# Redesigning a minibinder against ribosomal protein uL6

The target is uL6, a protein of the large ribosomal subunit, from Fructilactobacillus sanfranciscensis. The site is a patch of beta strands and neighbouring loops that mixes positive charges, polar amides and small hydrophobic surfaces.

Target sequence: MSRIGYKTIVIPEGVTVTRDEDVITVKGPKGELSETFSPDVAMNVNGNEINFEPTGKYDNKMCALHGTQRANLANMIEGVEKGFNKTLKLVGVGYRTQLKGSDLILNVGYSNPVDVKVPEDIDVKVPDNTTIEIAGINKQHVGDFAAKVREIRSPEPYKGKGIRYENEHITLREGKTGK

Starting binder, 94 residues: DRVEELADRLQAAIERAARAPDGPEGDRRAREVLELMADLGWALMFEEDPRYRALGKEFFVAVNLLDELAQRGQRGVRRFIRRYGEELLREFRQ

All structures and binding effects here are computational predictions, not measurements.

The binder presents its second and third helices. On helix 2, Glu35 and Asp39 form salt bridges with target Arg96, while Trp42 and Phe46 lie against the strands. Helix 3 runs past target Asn107 and the following loop, reaching Lys159 and Lys161. Each candidate is built on the baseline, the best design so far, and compared with it. All swaps are in the binder, and every residue mentioned with a number above 90 is the target's.

1. The first candidate puts serine in place of Arg31, methionine in place of Phe46 and phenylalanine in place of Gln71. Arg31, on helix 2, has no stable partner, Phe46 rests on target Gln98 and Ile105, and Gln71, on helix 3, meets Lys159. These swaps are predicted to be detrimental to binding. Phe71 adds contact with Tyr158, but Met46 no longer reaches Ile105, and binder Glu35 and Trp42 each lose a hydrogen bond. A looser helix 2 may outweigh the gains.

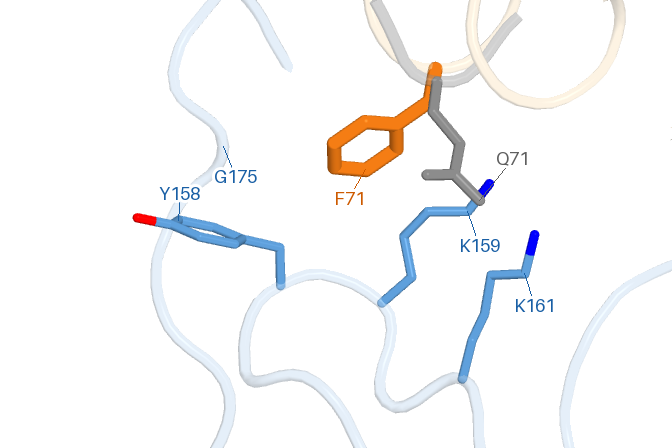
Phenylalanine (orange) in place of Gln71 (gray), with target Tyr158, Lys159 and Lys161 (blue). Each close-up shows one of several predicted models, with close polar atoms joined by dashes; some don't hold up in repeat predictions, and the text doesn't count them.

2. On helix 3, asparagine goes in place of Val61, which has no lasting contact, and glutamate in place of Gln71, beside target Lys159. Predicted binding improves, and this becomes the baseline. Asn61 only grazes Ser111, whereas Glu71 forms a salt bridge with Lys161. An acid facing two lysines is the likelier explanation, though neither swap is tested alone.

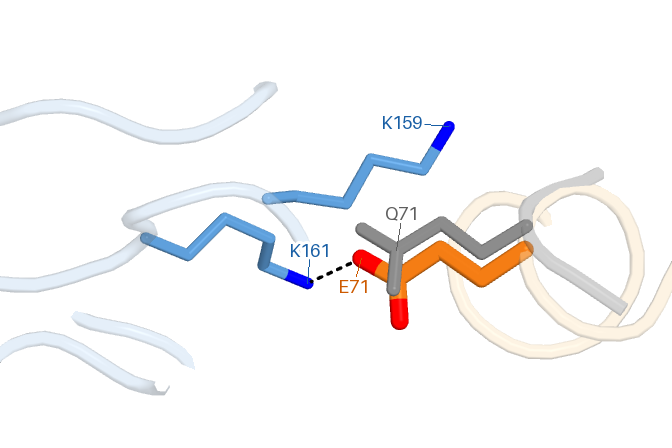
Glutamate in place of Gln71, with target Lys159 and Lys161.

3. Next come valine in place of Arg31, alanine in place of Met45 and glutamine in place of Tyr84. In this baseline Arg31 brushes target Val93, Met45 on helix 2 leans on Pro113, and Tyr84 on helix 4 has no regular target partner. What the swaps produce is weaker modelled binding. Ala45 falls short of Pro113, suggesting the loss of a useful hydrophobic contact.

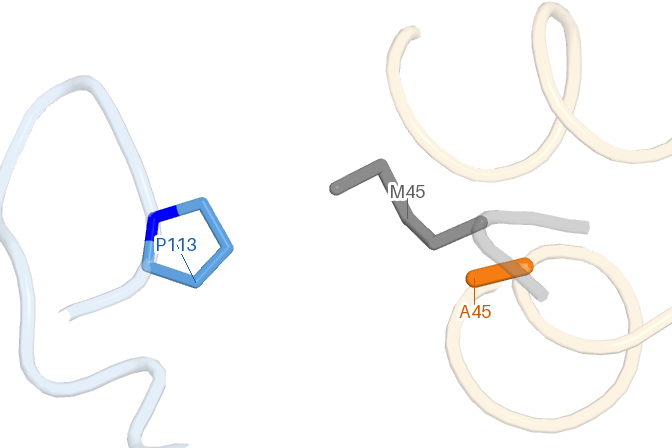
Alanine in place of Met45, with target Pro113.

4. This candidate takes just valine in place of Arg31, at the edge of target Val93, and glutamine in place of Tyr84, outside the interface. The pair is predicted to be about neutral, so the baseline stays. Neither new residue holds a target contact. By difference, Ala45 probably caused the previous candidate's decline.

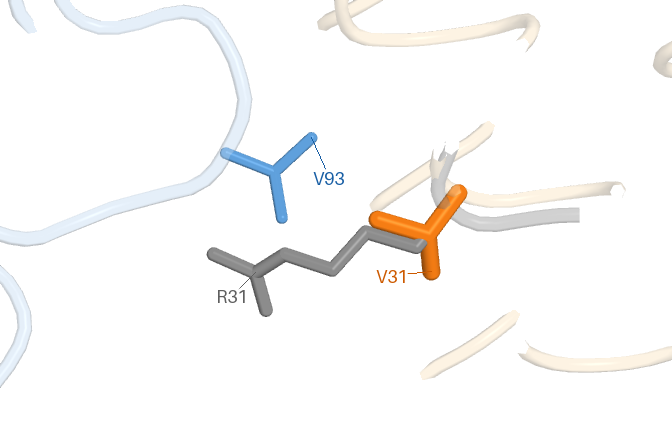
Valine in place of Arg31, with target Val93.

5. Glutamate goes in place of Arg31, near target Val93, and tyrosine in place of Lys57, which hydrogen bonds from helix 3 to Asn112. Computed binding is reduced. Glu31 settles against Val93 and Tyr57 against Pro113, but the bond to Asn112 is gone. The added packing may not repay that polar contact, although the charge reversal at 31 could also matter.

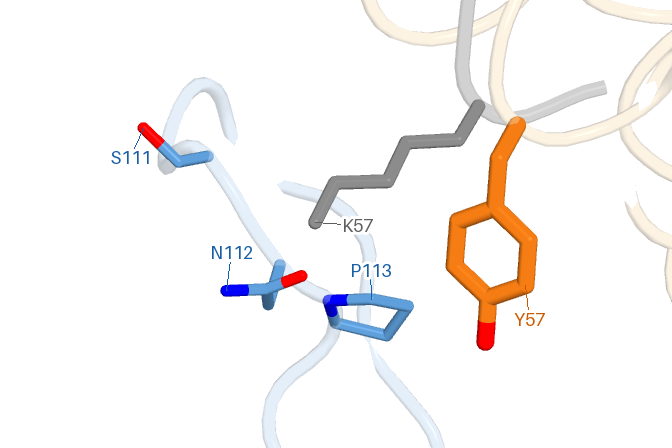
Tyrosine in place of Lys57, with target Ser111, Asn112 and Pro113.

6. Histidine in place of Asp39 is paired with asparagine in place of Asp67. Asp39 bridges to target Arg96, and Asp67, on helix 3, bridges to Lys161 while touching Val93. The result is much weaker predicted binding. The binder cannot be placed reliably, so its new contacts are unknown. Removing two acids that face basic residues is a plausible cause.

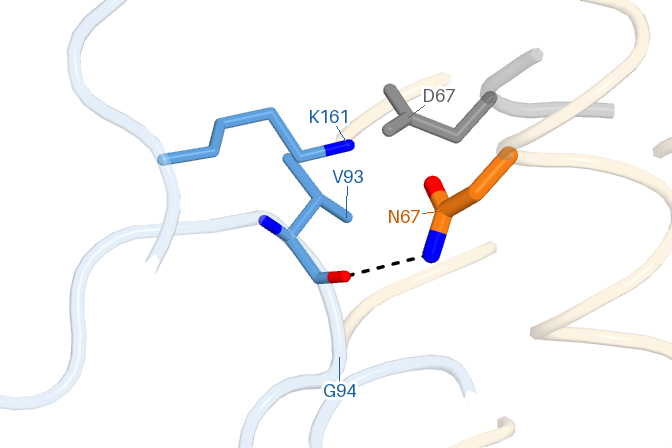
Asparagine in place of Asp67, with target Val93, Gly94 and Lys161.

7. Here valine in place of Arg31 and alanine in place of Met45 join methionine in place of Phe60, on helix 3. The old residues touch target Val93 (lightly), Pro113 and Asn107, respectively. The combination is predicted to benefit binding, and all three swaps enter the baseline. Val31 skims Val93, Ala45 again misses Pro113, and Met60 keeps the Asn107 contact. Comparison with candidates 3 and 4 points to Met60. A flexible chain may fit this polar surface better than a ring, but the contacts alone do not explain the gain.

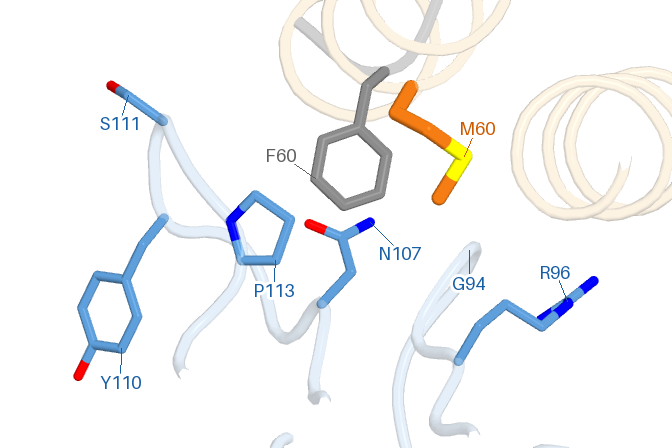
Methionine in place of Phe60, with target residues including Asn107 and Pro113.

8. Helix 2 receives isoleucine in place of Val31, glutamate in place of Asp39 and tryptophan in place of Phe46. Val31 grazes target Val93, Asp39 pairs with Arg96, and Phe46 covers Gln98, Lys100 and Ile105. Expected binding falls sharply, leaving no trustworthy arrangement of the complex. Each swap keeps its chemical class but grows, so crowding or a misplaced carboxylate may be responsible.

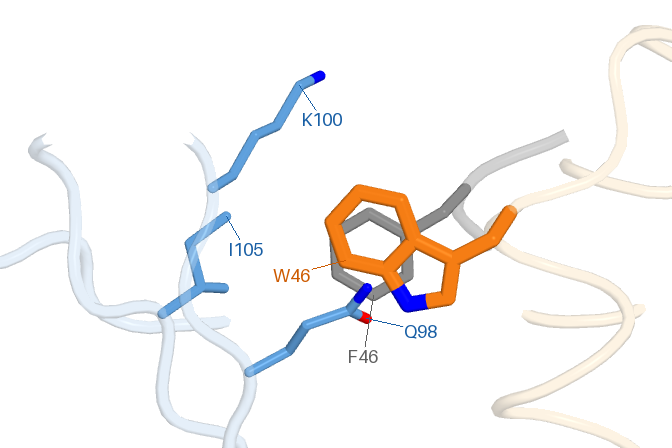
Tryptophan in place of Phe46, with target Gln98, Lys100 and Ile105.

9. Leucine goes in place of Val3 on helix 1, and arginine in place of Leu36 on helix 2. Neither old residue consistently touches the target. The swaps produce tighter predicted binding, and both are carried forward. Leu3 stays out of the interface, and Arg36 sits near target Arg96, where like charges should repel. The contacts do not account for this result.

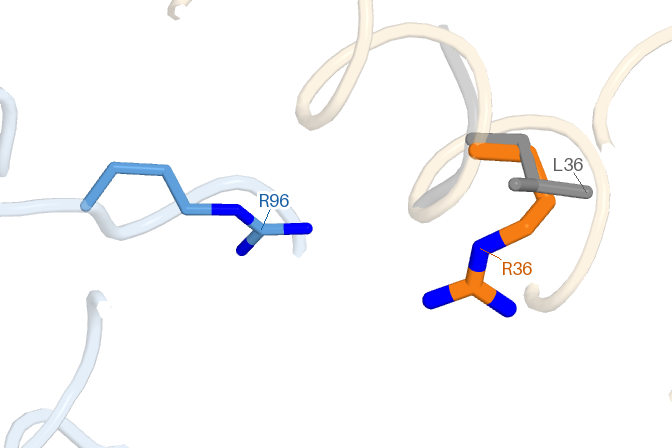
Arginine in place of Leu36, with target Arg96.

10. This candidate has arginine in place of Ala38, which nestles against target Gly94 from helix 2, and glutamine in place of Phe46, which spans Gln98, Lys100 and Ile105. The swaps are predicted to be severely detrimental, and no dependable binding geometry emerges. Arginine probably cannot fit where a methyl group meets the target backbone, and glutamine would offer Ile105 less hydrophobic surface.

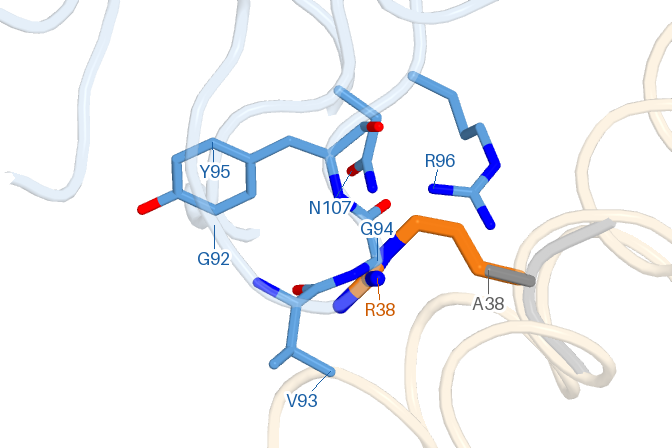
Arginine in place of Ala38, overlaid on the baseline's pose, with target Val93, Gly94 and Arg96.

11. Serine in place of Asp39, the partner of target Arg96, comes with tryptophan in place of Phe46, over Gln98, Lys100 and Ile105. Modelled binding is greatly reduced. Ser39 offers Arg96 only a hydrogen bond. Trp46 keeps the old neighbours and bonds to Gln98, but binder Trp42 loses Ile105 and trades its bond to the Thr97 backbone for one to Gln98. The lost charge, the disturbed Trp42 or both could be responsible.

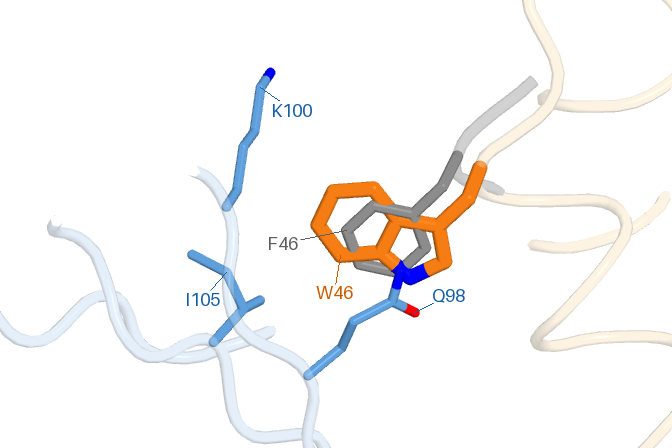
Tryptophan in place of Phe46, beside target Gln98, Lys100 and Ile105.

12. On helix 2, leucine goes in place of Met37 and arginine in place of Trp42. Met37 has no persistent target contact, while Trp42 lies across target Arg96, Thr97, Gln98, Ile105 and Asn107 and bonds to the Thr97 backbone. This yields far weaker predicted binding, with the binder's position uncertain. The likely cause is exchanging a broad ring for a positive charge beside Arg96.

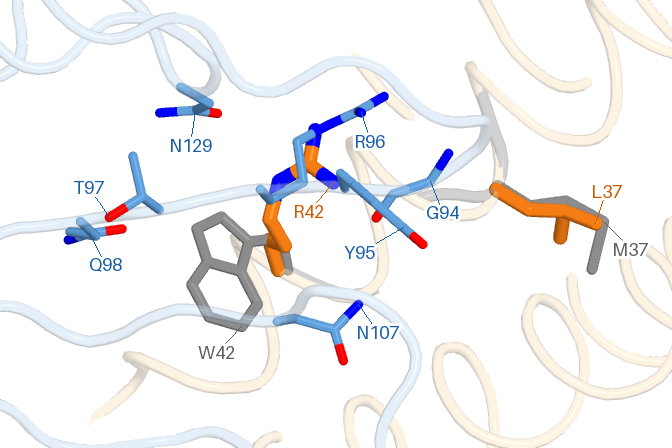
Arginine in place of Trp42 and leucine in place of Met37, overlaid on the baseline's pose, with target Arg96, Thr97, Gln98 and Asn107.

13. Glutamine goes in place of Trp42, on the target's strands, and serine in place of Met60, against Asn107. The pair is computed to be highly detrimental. Gln42 preserves the Thr97 backbone bond but loses Ile105 and Asn107, and Ser60 scarcely reaches Asn107. Binder Glu35 also loses its bond to Gly94. Keeping the Thr97 bond apparently cannot make up for reduced packing.

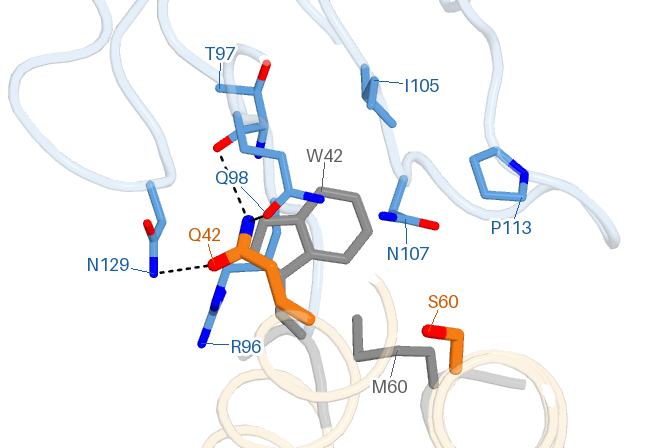
Glutamine in place of Trp42 and serine in place of Met60, with target Arg96, Thr97, Gln98, Ile105 and Asn107.

14. This candidate combines arginine in place of Glu35, glutamine in place of Trp42 and alanine in place of Glu71. Glu35 engages target Val93, Gly94 and Arg96, Trp42 covers the strands, and Glu71 meets Lys159 and Lys161. Predicted binding drops steeply, and the model settles on no reliable placement. Losing two salt-bridging acids and the large ring probably removes too many anchors, though their shares cannot be separated.

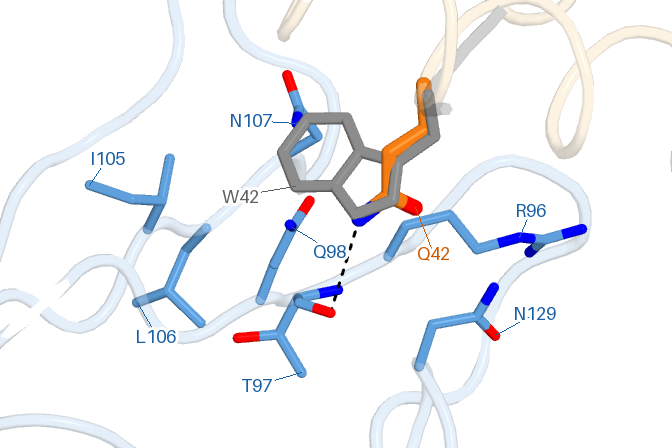
Glutamine in place of Trp42, with target Arg96, Thr97, Gln98, Ile105 and Asn107.

15. Glycine goes in place of Ala38, against target Gly94, and glutamine in place of Lys57, bonded to Asn112. What follows is much weaker expected binding. Gln57 retains the bond, but Gly38 leaves Gly94 and only brushes Arg96, while binder Trp42 loses its Thr97 bond. Glycine is the likelier culprit, since it removes a packing methyl and tends to destabilize helices.

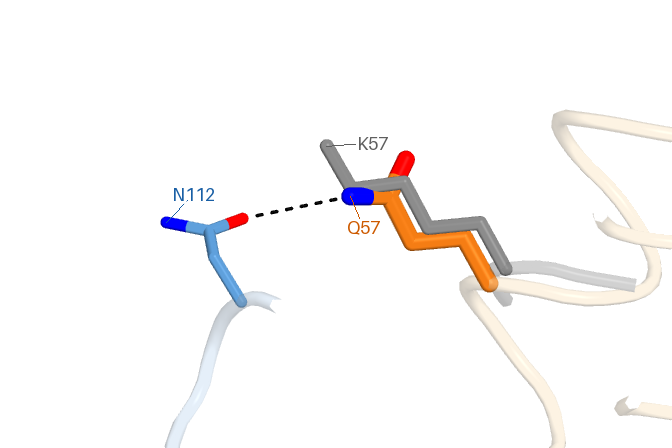
Glutamine in place of Lys57, with target Asn112.

16. Phenylalanine in place of Met60 and valine in place of Asn61 restore two starting residues. Met60 rests on target Asn107, and Asn61 lightly touches Tyr110 and Ser111. The reversal is predicted to be detrimental. Phe60 reaches both Asn107 and Pro113, Val61 loses touch with the loop, and binder Trp42 switches its hydrogen bond from Thr97 to Gln98. The swaps may alter how the helices sit, offsetting the extra contact.

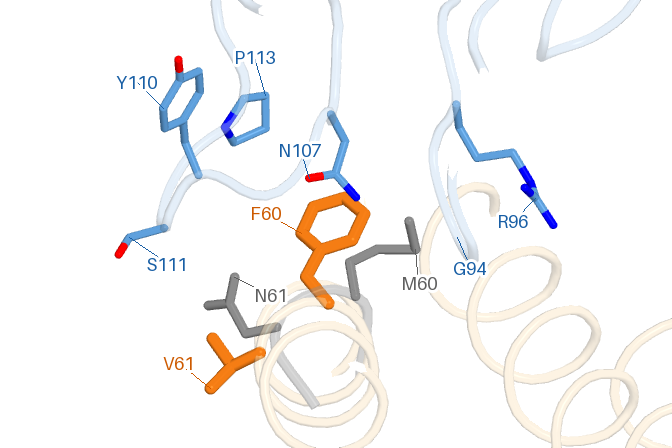
Phenylalanine in place of Met60 and valine in place of Asn61, with target Asn107, Tyr110, Ser111 and Pro113.

The best design overall is candidate 9, which differs from the start by Leu3, Val31, Arg36, Ala45, Met60, Asn61 and Glu71. Its interface is modelled with confidence, and its predicted binding is far better than the starting binder's.

Final sequence: DRLEELADRLQAAIERAARAPDGPEGDRRAVEVLERMADLGWALAFEEDPRYRALGKEFMNAVNLLDELAERGQRGVRRFIRRYGEELLREFRQ

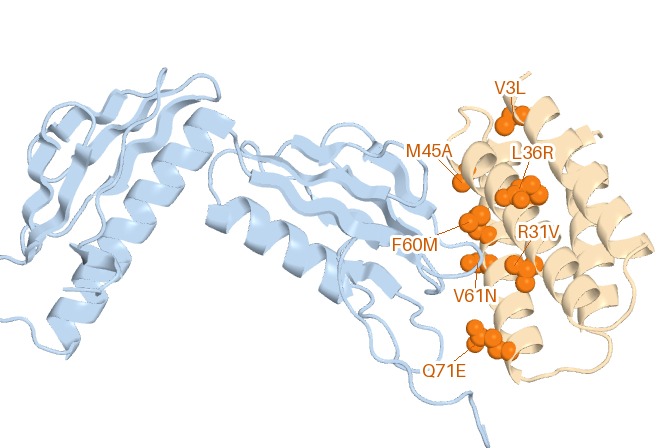
The final complex, with the target pale blue, the binder pale orange and the side chains that differ from the start as orange spheres.

The predictions favor a binder that meets this target's positive charges with acids: Glu35 and Asp39 at target Arg96, and Asp67 and Glu71 at Lys161. They favor Trp42 and Phe46 as aromatic cover for the strands, and a small Ala38 against target Gly94. On helix 3 they prefer flexible Met60 at target Asn107, accompanied by polar Asn61, with Lys57 bonding to Asn112. Position 31 tolerates valine or arginine, and Ala45 seems to be a passenger, since it looks unfavorable alongside Phe60.

Because the swaps come in groups, most single-position preferences remain inferences. With that caution, the predictions argue against removing the salt-bridging acids, lengthening Asp39, making position 38 larger or smaller, replacing Phe46, or trading Trp42 for a polar or charged side chain.